The target, a phage head-tail adapter protein from Bacillota: MINDLLNQDCFIIKTVRDSYGDYIQGDPIHTDCRTSEKFENVKNKAGEEVVSSLRFWLPKDVDINEKNLTDTLIRYHDKDYSIISMQNRIDLMGETLFKVVYV

The starting binder, a nanobody (VHH) of 122 residues: QVQLQESGGGLVQPGGSLRLSCAASGFTFSSFGMYWVRQAPEKGLEWVSTISRKGGMTYYKDSVKGRFTVSRDNAKNTLYLQMNSLKPEDAAQYYCARDKTVPSPSEPYAYRGQGTQVTVSS

In silico complex, binder last:
């Protein structure tokens, strides 16, 4: 594993709504992460200011993007978190180094 | 060069037990989360269990929770699945699968072995 800085574990869970409007969780997929408590005002996809609880640093190729925030949960220490926002952190060459996710 | 080899399958009666093993080589086993998945005839791969890199976090499909236990021995590069109270619906080819650094939506569980067959019949 080349991302030793991401030395914690979390799990990415995709959700789908069934025909009754209930959502169904998919398989928990292990992901390397680093997290910290981060109580900040961040803007959600609707542009509303909300207060985050945790910030996750995740590998650049994790299946989290602007299109799937509402369909994706992060499980950390057996608690499921909804995603408020995500950012790509980019090096000087324009390449994504990590994804940062506020929950 | 990633190699996973499952063993320990067999024929058991309903209510019986089996312990599956998965020998890993060609990668640093302790750096990866691992999965058990299974496939019954004419069905797709079905997720069974997930285990974290150090074994401290385990998750199970609801239908096997309380009956199956996933564990790992990182010193021996081996993943295990203890299956108790087996039911006919558990009959399948069982695969261990290596986590990727990043999940692949188009090829989930691509790094898996050849599998071991579990058959449950009276």
């Amino acid at each position: 594993m080349i991302n030793d800085l991401l030395n914690q574990d979390c799990f990415i869970i995709k959700t789908v709504r069934d025909s009754y409007g209930d959502y169904i969780q998919g398989d928990p997929i292990h992901t390397d992460c680093r997290t910290s408590e981060k109580f900040e005002n961040v803007k959600n996809k609707a542009g509303e200011e909300v207060v985050s609880s945790l910030r996750f640093w995740l590998p650049k190729d994790v299946d989290i993007n602007e299109k799937n925030l509402t369909d994706t949960l992060i499980r950390y220490h057996d608690k499921d978190y909804s995603i408020i926002s995500m950012q790509n952190r980019i090096d000087l060459m324009g390449e994504t180094l990590f994804k940062v996710v506020y929950v | 060069q990633v190699q996973l080899q499952e063993s320990g399958g067999g024929l058991v009666q309903p209510g019986g037990s089996l312990r599956l093993s998965c020998a890993a080589s060609g990668f640093t086993f302790s750096s990866f989360g691992m999965y058990w998945v299974r496939q019954a005839p004419e069905k797709g791969l079905e997720w069974v269990s997930t285990i974290s890199r150090k074994g401290g976090m385990t998750y199970y499909k609801d239908s096997v929770k309380g009956r199956f236990t996933v564990s790992r021995d990182n010193a021996k590069n081996t993943l295990y699945l203890q299956m108790n109270s087996l039911k006919p619906e558990d009959a399948a080819q069982y695969y261990c699968a290596r986590d990727k650094t990043v999940p692949s939506p188009s090829e989930p569980y691509a790094y898996r072995g050849q599998g071991t067959q579990v058959t449950v019949s009276s």

The site lay mostly along the target's strands and their adjoining loops. It offered nonpolar surface at F11, P28 and I29, along with polar and charged residues including D9, D27, H30, D32 and R75. The nanobody met this surface with all three of its binding loops (CDR1, CDR2 and CDR3) and with W47 from its framework. Residues are numbered sequentially along each chain, without an antibody numbering scheme.

All the structures and binding outcomes here were predicted by computation, and none was measured. Each variant made one substitution in the baseline, the best design up to that point, and was compared with it.

The first variant was Y59D, in CDR2. The binder's tyrosine had rested against target F11, P28 and R75 and made a hydrogen bond to D78. With aspartate there, the nanobody was a poorer predicted binder. It could not be placed on the target with confidence, so there were no new contacts to inspect. In this background, losing the broad ring apparently cost more than a short acidic side chain could return.

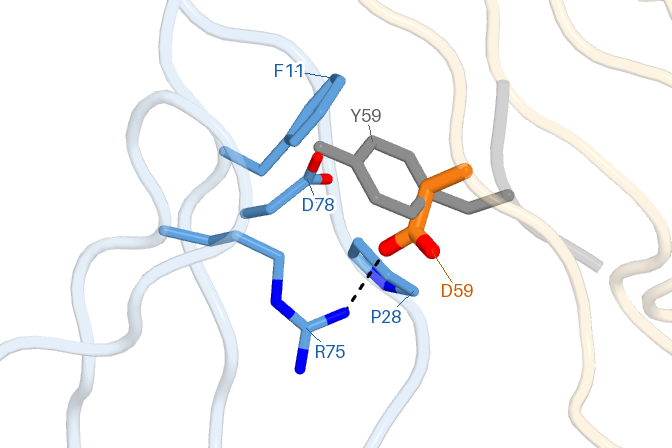
Y59D, with the old side chain in gray, the new one in orange, and target F11, P28, R75 and D78 in blue. Here and below, any dashes link polar atoms that lie close in one sampled model; the discussion ignores those that don't recur across predictions.

Y59L replaced the same tyrosine with a branched, nonpolar side chain. This variant was predicted to bind more weakly than the baseline, and its position on the target was uncertain. Leucine has neither the flat ring nor the hydroxyl of tyrosine, which suggested that hydrophobic character alone was not enough here.

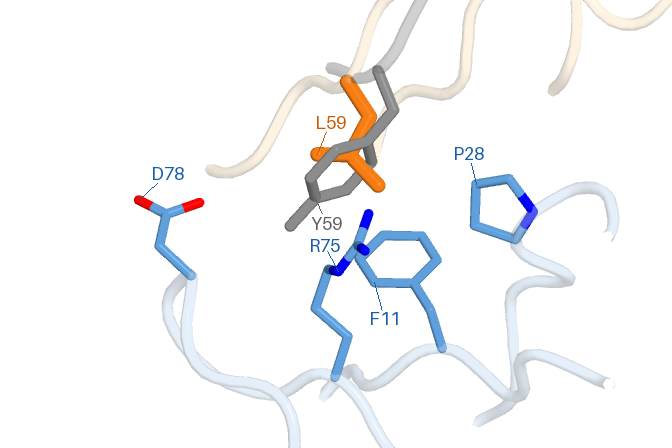
Y59L beside target F11, P28, R75 and D78.

In CDR1, Y35L changed a tyrosine that lay against target I29 and hydrogen-bonded to the backbone of H30. The result was a poorer predicted binder, with no reliable model of the complex. A leucine might cover some nonpolar surface, but it is shorter and its side chain cannot form a hydrogen bond, so the link to the target's backbone was a likely loss.

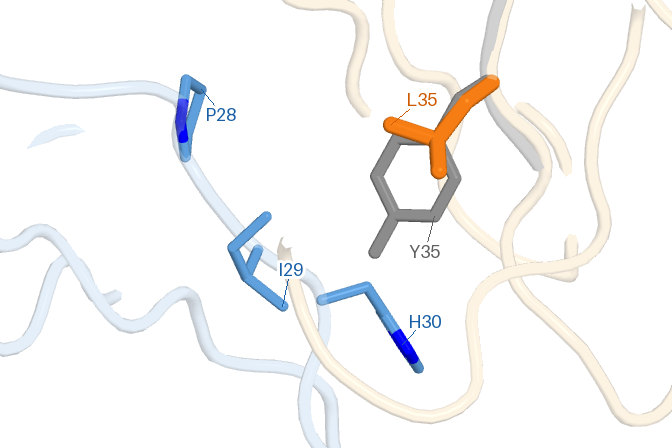
Y35L, laid onto the earlier design's pose, with target P28, I29 and H30.

T101L altered a CDR3 threonine that had no consistent contact with the target. Predicted binding was weaker, and no dependable pose emerged. The contacts did not explain this result, although an effect on the shape of the loop was possible.

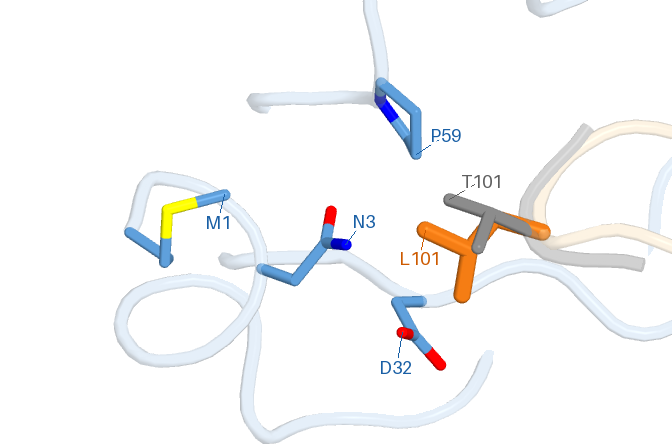
T101L with target M1, N3, D32 and P59.

R53Y put an aromatic ring in place of a CDR2 arginine. That arginine had formed salt bridges with target D9 and D32, hydrogen-bonded to the backbone of N7 and Q8, and leaned on N7 and H30. The variant was predicted to bind more weakly. Its placement was unresolved, but the chemistry suggested a reason: tyrosine brings no positive charge to pair with the target's aspartates, and its rigid ring cannot bend toward several acceptors as arginine can.

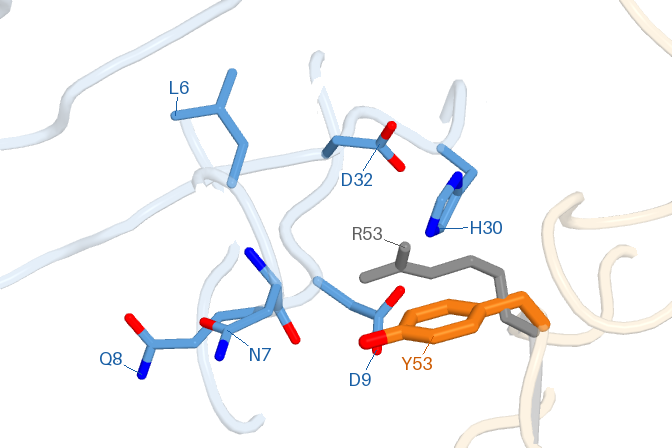
R53Y, laid onto the earlier design's pose, with target L6, N7, Q8, D9, H30 and D32.

R53Q exchanged the same arginine for glutamine, which is flexible and polar but neutral. It was a poorer predicted binder, again without a trustworthy pose. Since glutamine can still donate hydrogen bonds, the missing ingredient was probably arginine's charge, its reach, or both.

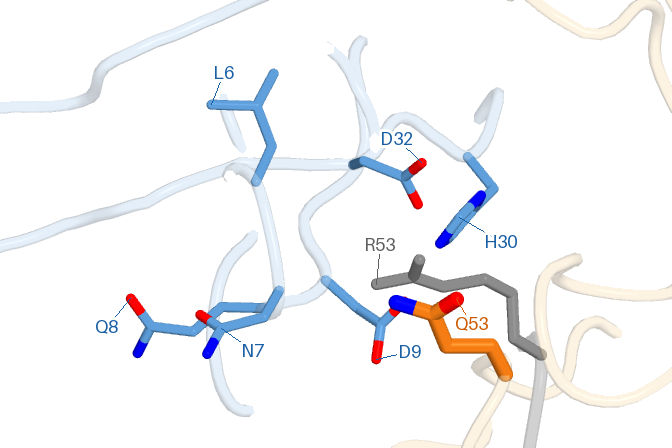
R53Q near target L6, N7, Q8, D9, H30 and D32.

G56D added an acidic side chain at a CDR2 glycine that had made no lasting contact with the target. This variant was predicted to bind more tightly, and it became the baseline. The only notable feature of the new D56 was its closeness to target D9, a like charge that would normally repel it, so the contacts did not account for the gain. Replacing a flexible glycine may have steadied the loop, but that remained a guess.

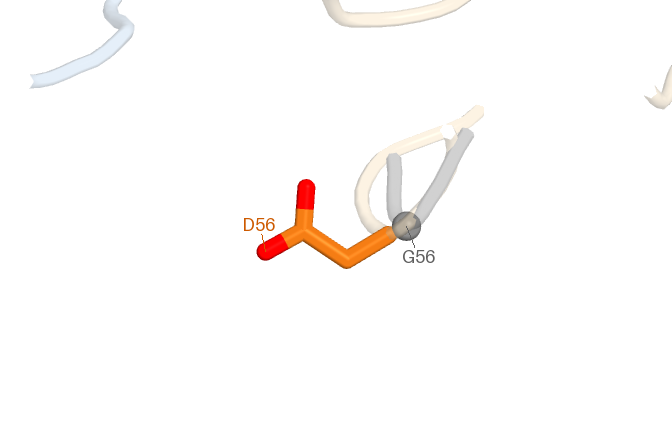
G56D, with no target residue close enough to be drawn.

With D56 in place, the next variant repeated Y59D, removing the ring that sat against target F11, P28 and R75 and the hydroxyl that bonded to D78. This time the nanobody was a far better predicted binder, and the baseline now carried both G56D and Y59D. The binder's D59 stayed in contact with target F11, P28 and R75 and formed a salt bridge with R75. Nearby, binder R53 gained a hydrogen bond to the backbone of target L6 and settled against D9 and D32, while binder P103 lost its packing against target I29.

Pairing an acid with the target's arginine was a plausible source of the gain, yet the same substitution had lowered predicted binding in the starting design. The two backgrounds differed only by G56D, so the value of D59 depended on position 56. Perhaps D56 favored a CDR2 arrangement in which the salt bridge could form.

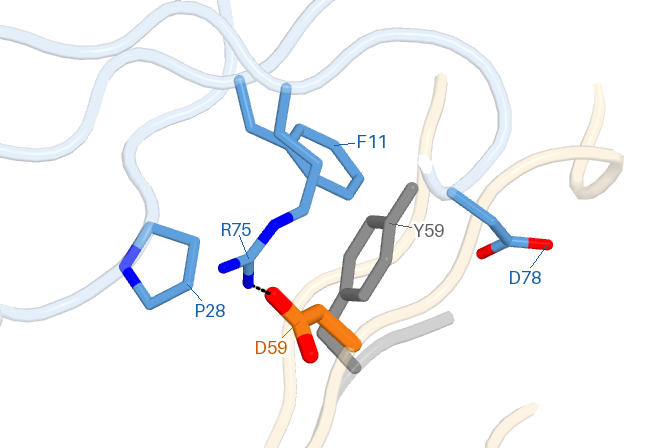
Y59D in the design carrying D56, with target F11, P28, R75 and D78.

S52H replaced a small CDR2 serine that was nestled against target D9. The variant was predicted to bind far more weakly, and the complex could not be modelled with confidence. A histidine ring needs much more room than a serine, and crowding here could also have disturbed the binder's neighboring R53.

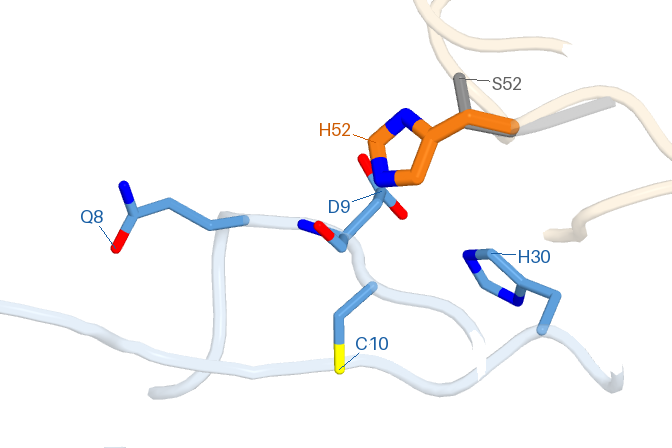
S52H, laid onto the earlier design's pose, with target Q8, D9, C10 and H30.

S52M tried a flexible, unbranched side chain in the same spot beside target D9. It made a far poorer predicted binder, with no clear placement on the target. Methionine can adapt to many cavities, so the result suggested that this one had little spare room, or that a nonpolar group was a poor neighbor for the aspartate.

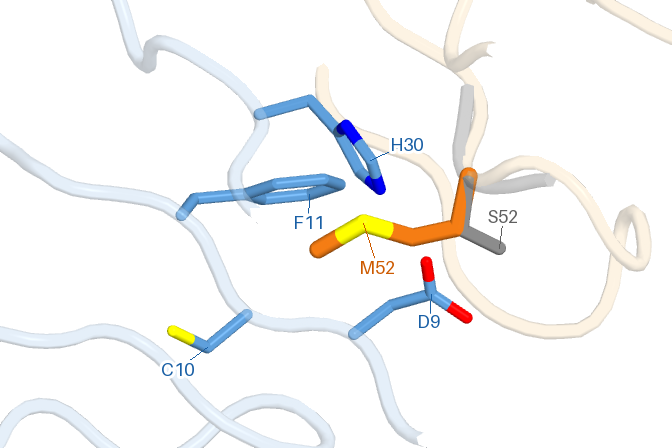
S52M, laid onto the earlier design's pose, with target D9, C10, F11 and H30.

T58A trimmed a CDR2 threonine that only grazed target F11 and D78. Predicted binding was essentially unchanged, and the baseline kept its threonine. Alanine brushed the same residues just as lightly, so the hydroxyl and methyl groups it lacked had probably contributed little.

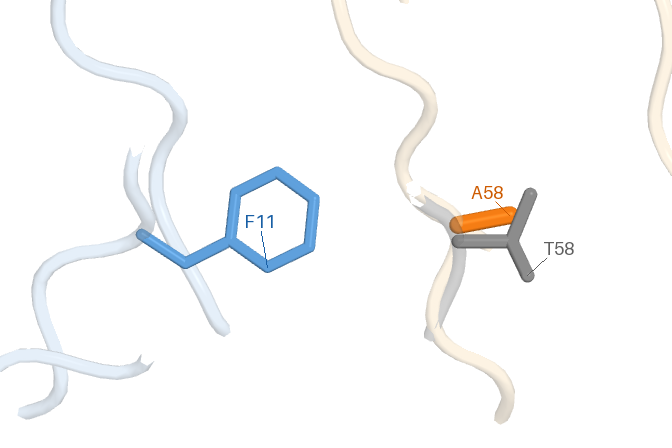
T58A beside target F11.

In CDR3, P103G swapped the most constrained residue for the most flexible. The proline had been making only glancing contact with target T31, P59 and D61. The variant was a better predicted binder, and P103G joined G56D and Y59D in the baseline. The backbone of G103 now hydrogen-bonded to target T31 and to the backbone of D32.

Contacts shifted along the rest of the loop as well. Binder S104 came to rest on target P59, and binder P105 on target I29 and T31. In exchange, binder D99 gave up its hydrogen bond and packing with target H30, and binder V102 left target D61. Glycine has the backbone NH that proline lacks and allows a wider range of backbone angles, which likely let the loop lie along the target's strand.

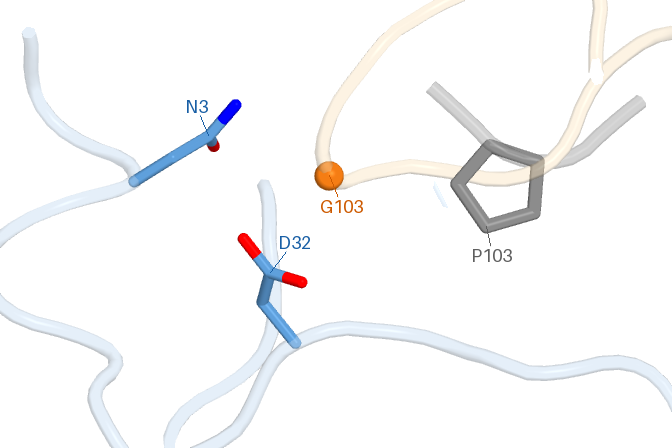
P103G, with the old binder laid onto the new pose, near target N3 and D32.

Y35H returned to the CDR1 tyrosine that touched target I29 and bonded to the backbone of H30, this time with a smaller, polar ring. The nanobody was predicted to bind far more weakly, and no convincing pose was found. Histidine is aromatic and can form hydrogen bonds, but it does not extend as far as tyrosine. Together with Y35L, this suggested that the position needed the full length of a ring tipped with a hydroxyl.

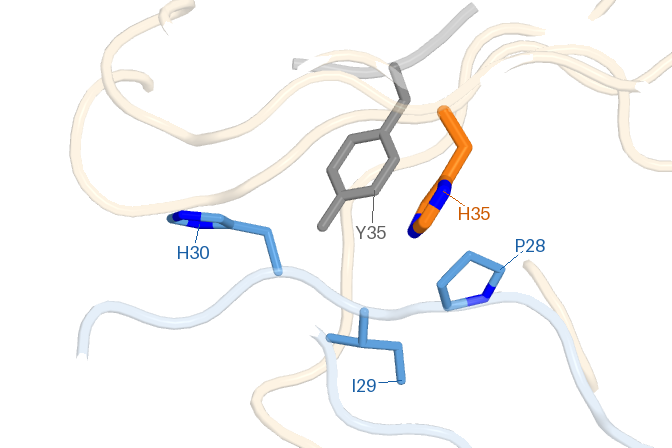
Y35H with target P28, I29 and H30.

S104V changed a CDR3 serine that lay on target P59 and hydrogen-bonded to the backbone of V62. The variant was predicted to bind about as tightly as the baseline and was not carried forward. Valine lost the hydrogen bond but made contact with target P59, D61 and V62, so broader packing seemed to offset the missing polar interaction.

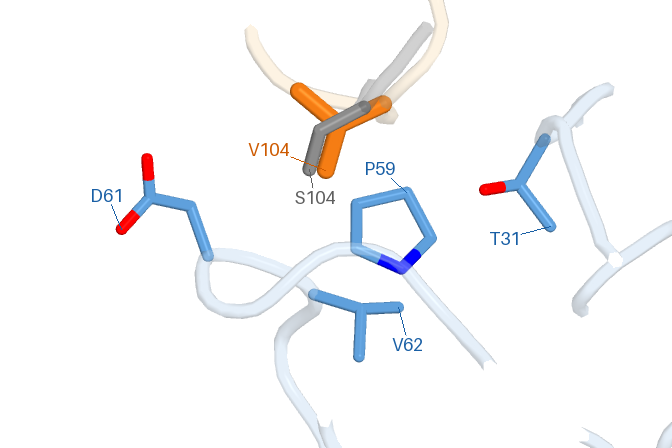
S104V with target T31, P59, D61 and V62.

One residue along, P105E put a long acidic side chain in place of the proline that sat on target I29 and T31. This was a poorer predicted binder. The glutamate found no stable partner on the target, binder G103 lost its hydrogen bonds to target T31 and D32, and binder S104 came away from target P59. The proline had probably served both as a nonpolar contact and as a brace that held its neighbors against the target.

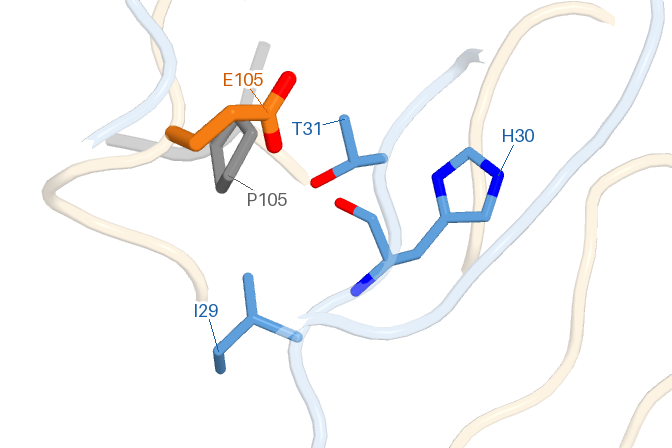
P105E near target I29, H30 and T31.

M57T shortened a CDR2 methionine that, in the current baseline, stretched across target D9, C10, F11, Y76 and H77. Predicted binding was far weaker, and the variant's position on the target was left in doubt. Threonine is short, polar and branched close to the backbone, so it most likely could not fill the space that methionine had occupied.

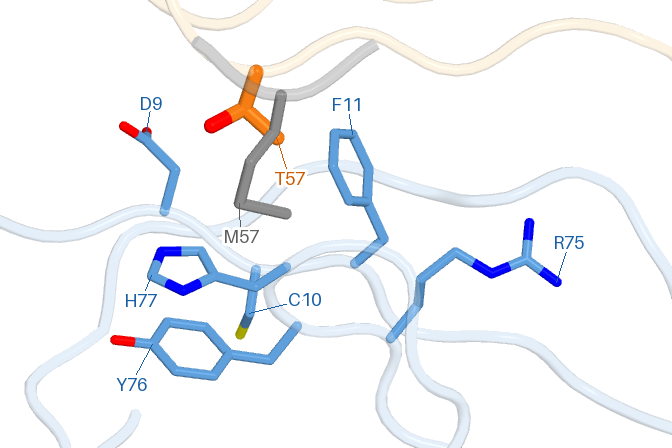
M57T with target D9, C10, F11, R75, Y76 and H77.

S52N replaced the binder's serine next to target D9 with asparagine, a modestly larger residue that is also polar. It was a far poorer predicted binder and gave no reliable complex. Histidine, methionine and asparagine differ widely in chemistry but are all bigger than serine, which made lack of space the simplest reading of all three results.

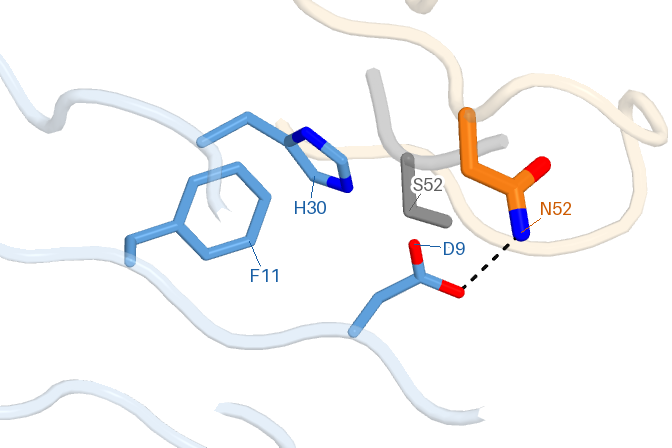
S52N beside target D9, F11 and H30.

R53Q was then repeated in the current baseline. Here the binder's arginine formed salt bridges with target D9 and D32, pressed against D9, H30 and D32, and hydrogen-bonded to the backbone of L6 and Q8. The variant was predicted to bind far more weakly. This time the new contacts could be read: glutamine hydrogen-bonded to target D9 and D32 and still touched D9 and H30, but the salt bridges and the bonds to the backbone were gone. Neutral hydrogen bonds to the same aspartates were apparently no replacement for a long, positively charged side chain.

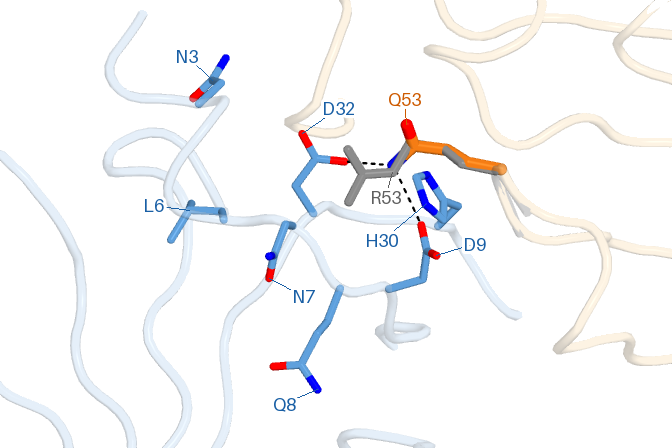
R53Q in the later baseline, with target L6, Q8, D9, H30 and D32 among the residues drawn.

The best design overall carried G56D, Y59D and P103G. It was a far better predicted binder than the starting nanobody, and its interface was modelled with confidence.

Its sequence: QVQLQESGGGLVQPGGSLRLSCAASGFTFSSFGMYWVRQAPEKGLEWVSTISRKGDMTDYKDSVKGRFTVSRDNAKNTLYLQMNSLKPEDAAQYYCARDKTVGSPSEPYAYRGQGTQVTVSS

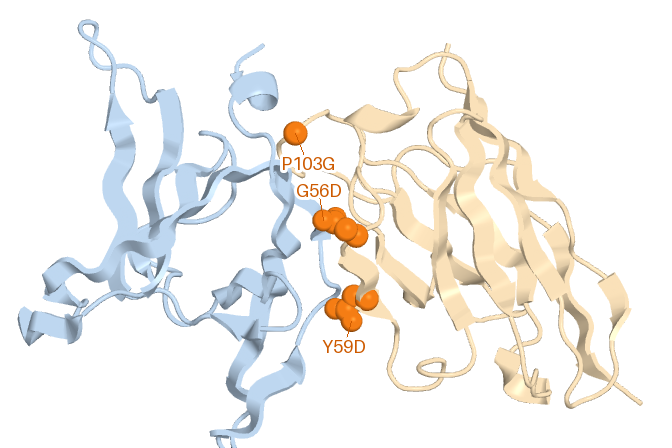
The whole final complex, with the target in pale blue, the binder in pale orange, and the side chains that differ from the start as orange spheres.

Against this target, the predictions favored a CDR2 that matched both the charges and the shape of the site. That meant arginine at binder position 53 to meet target D9 and D32, a small serine at 52, and a long, flexible, nonpolar methionine at 57 to cover the surface around target F11 and Y76. Aspartate at binder position 59 paired with target R75, but was favored only alongside aspartate at 56, whose own benefit the contacts left unexplained. A substitution that fares poorly in one background can therefore be worth another try after a nearby change.

Along the target's stretch from D27 to D32, the predictions favored tyrosine at binder position 35 to reach the backbone of target H30, glycine at 103 for backbone hydrogen bonds, and proline at 105 to lie on target I29 and T31. The binder's W47, T50, P108 and Y109 also touched this stretch but were never varied. There was some freedom at binder positions 58 and 104, where alanine and valine, respectively, made little difference. The changes to avoid, by these predictions, were added bulk at 52, loss of the positive charge at 53, shorter side chains at 35 or 57, leucine at 59 or 101, and glutamate in place of the proline at 105.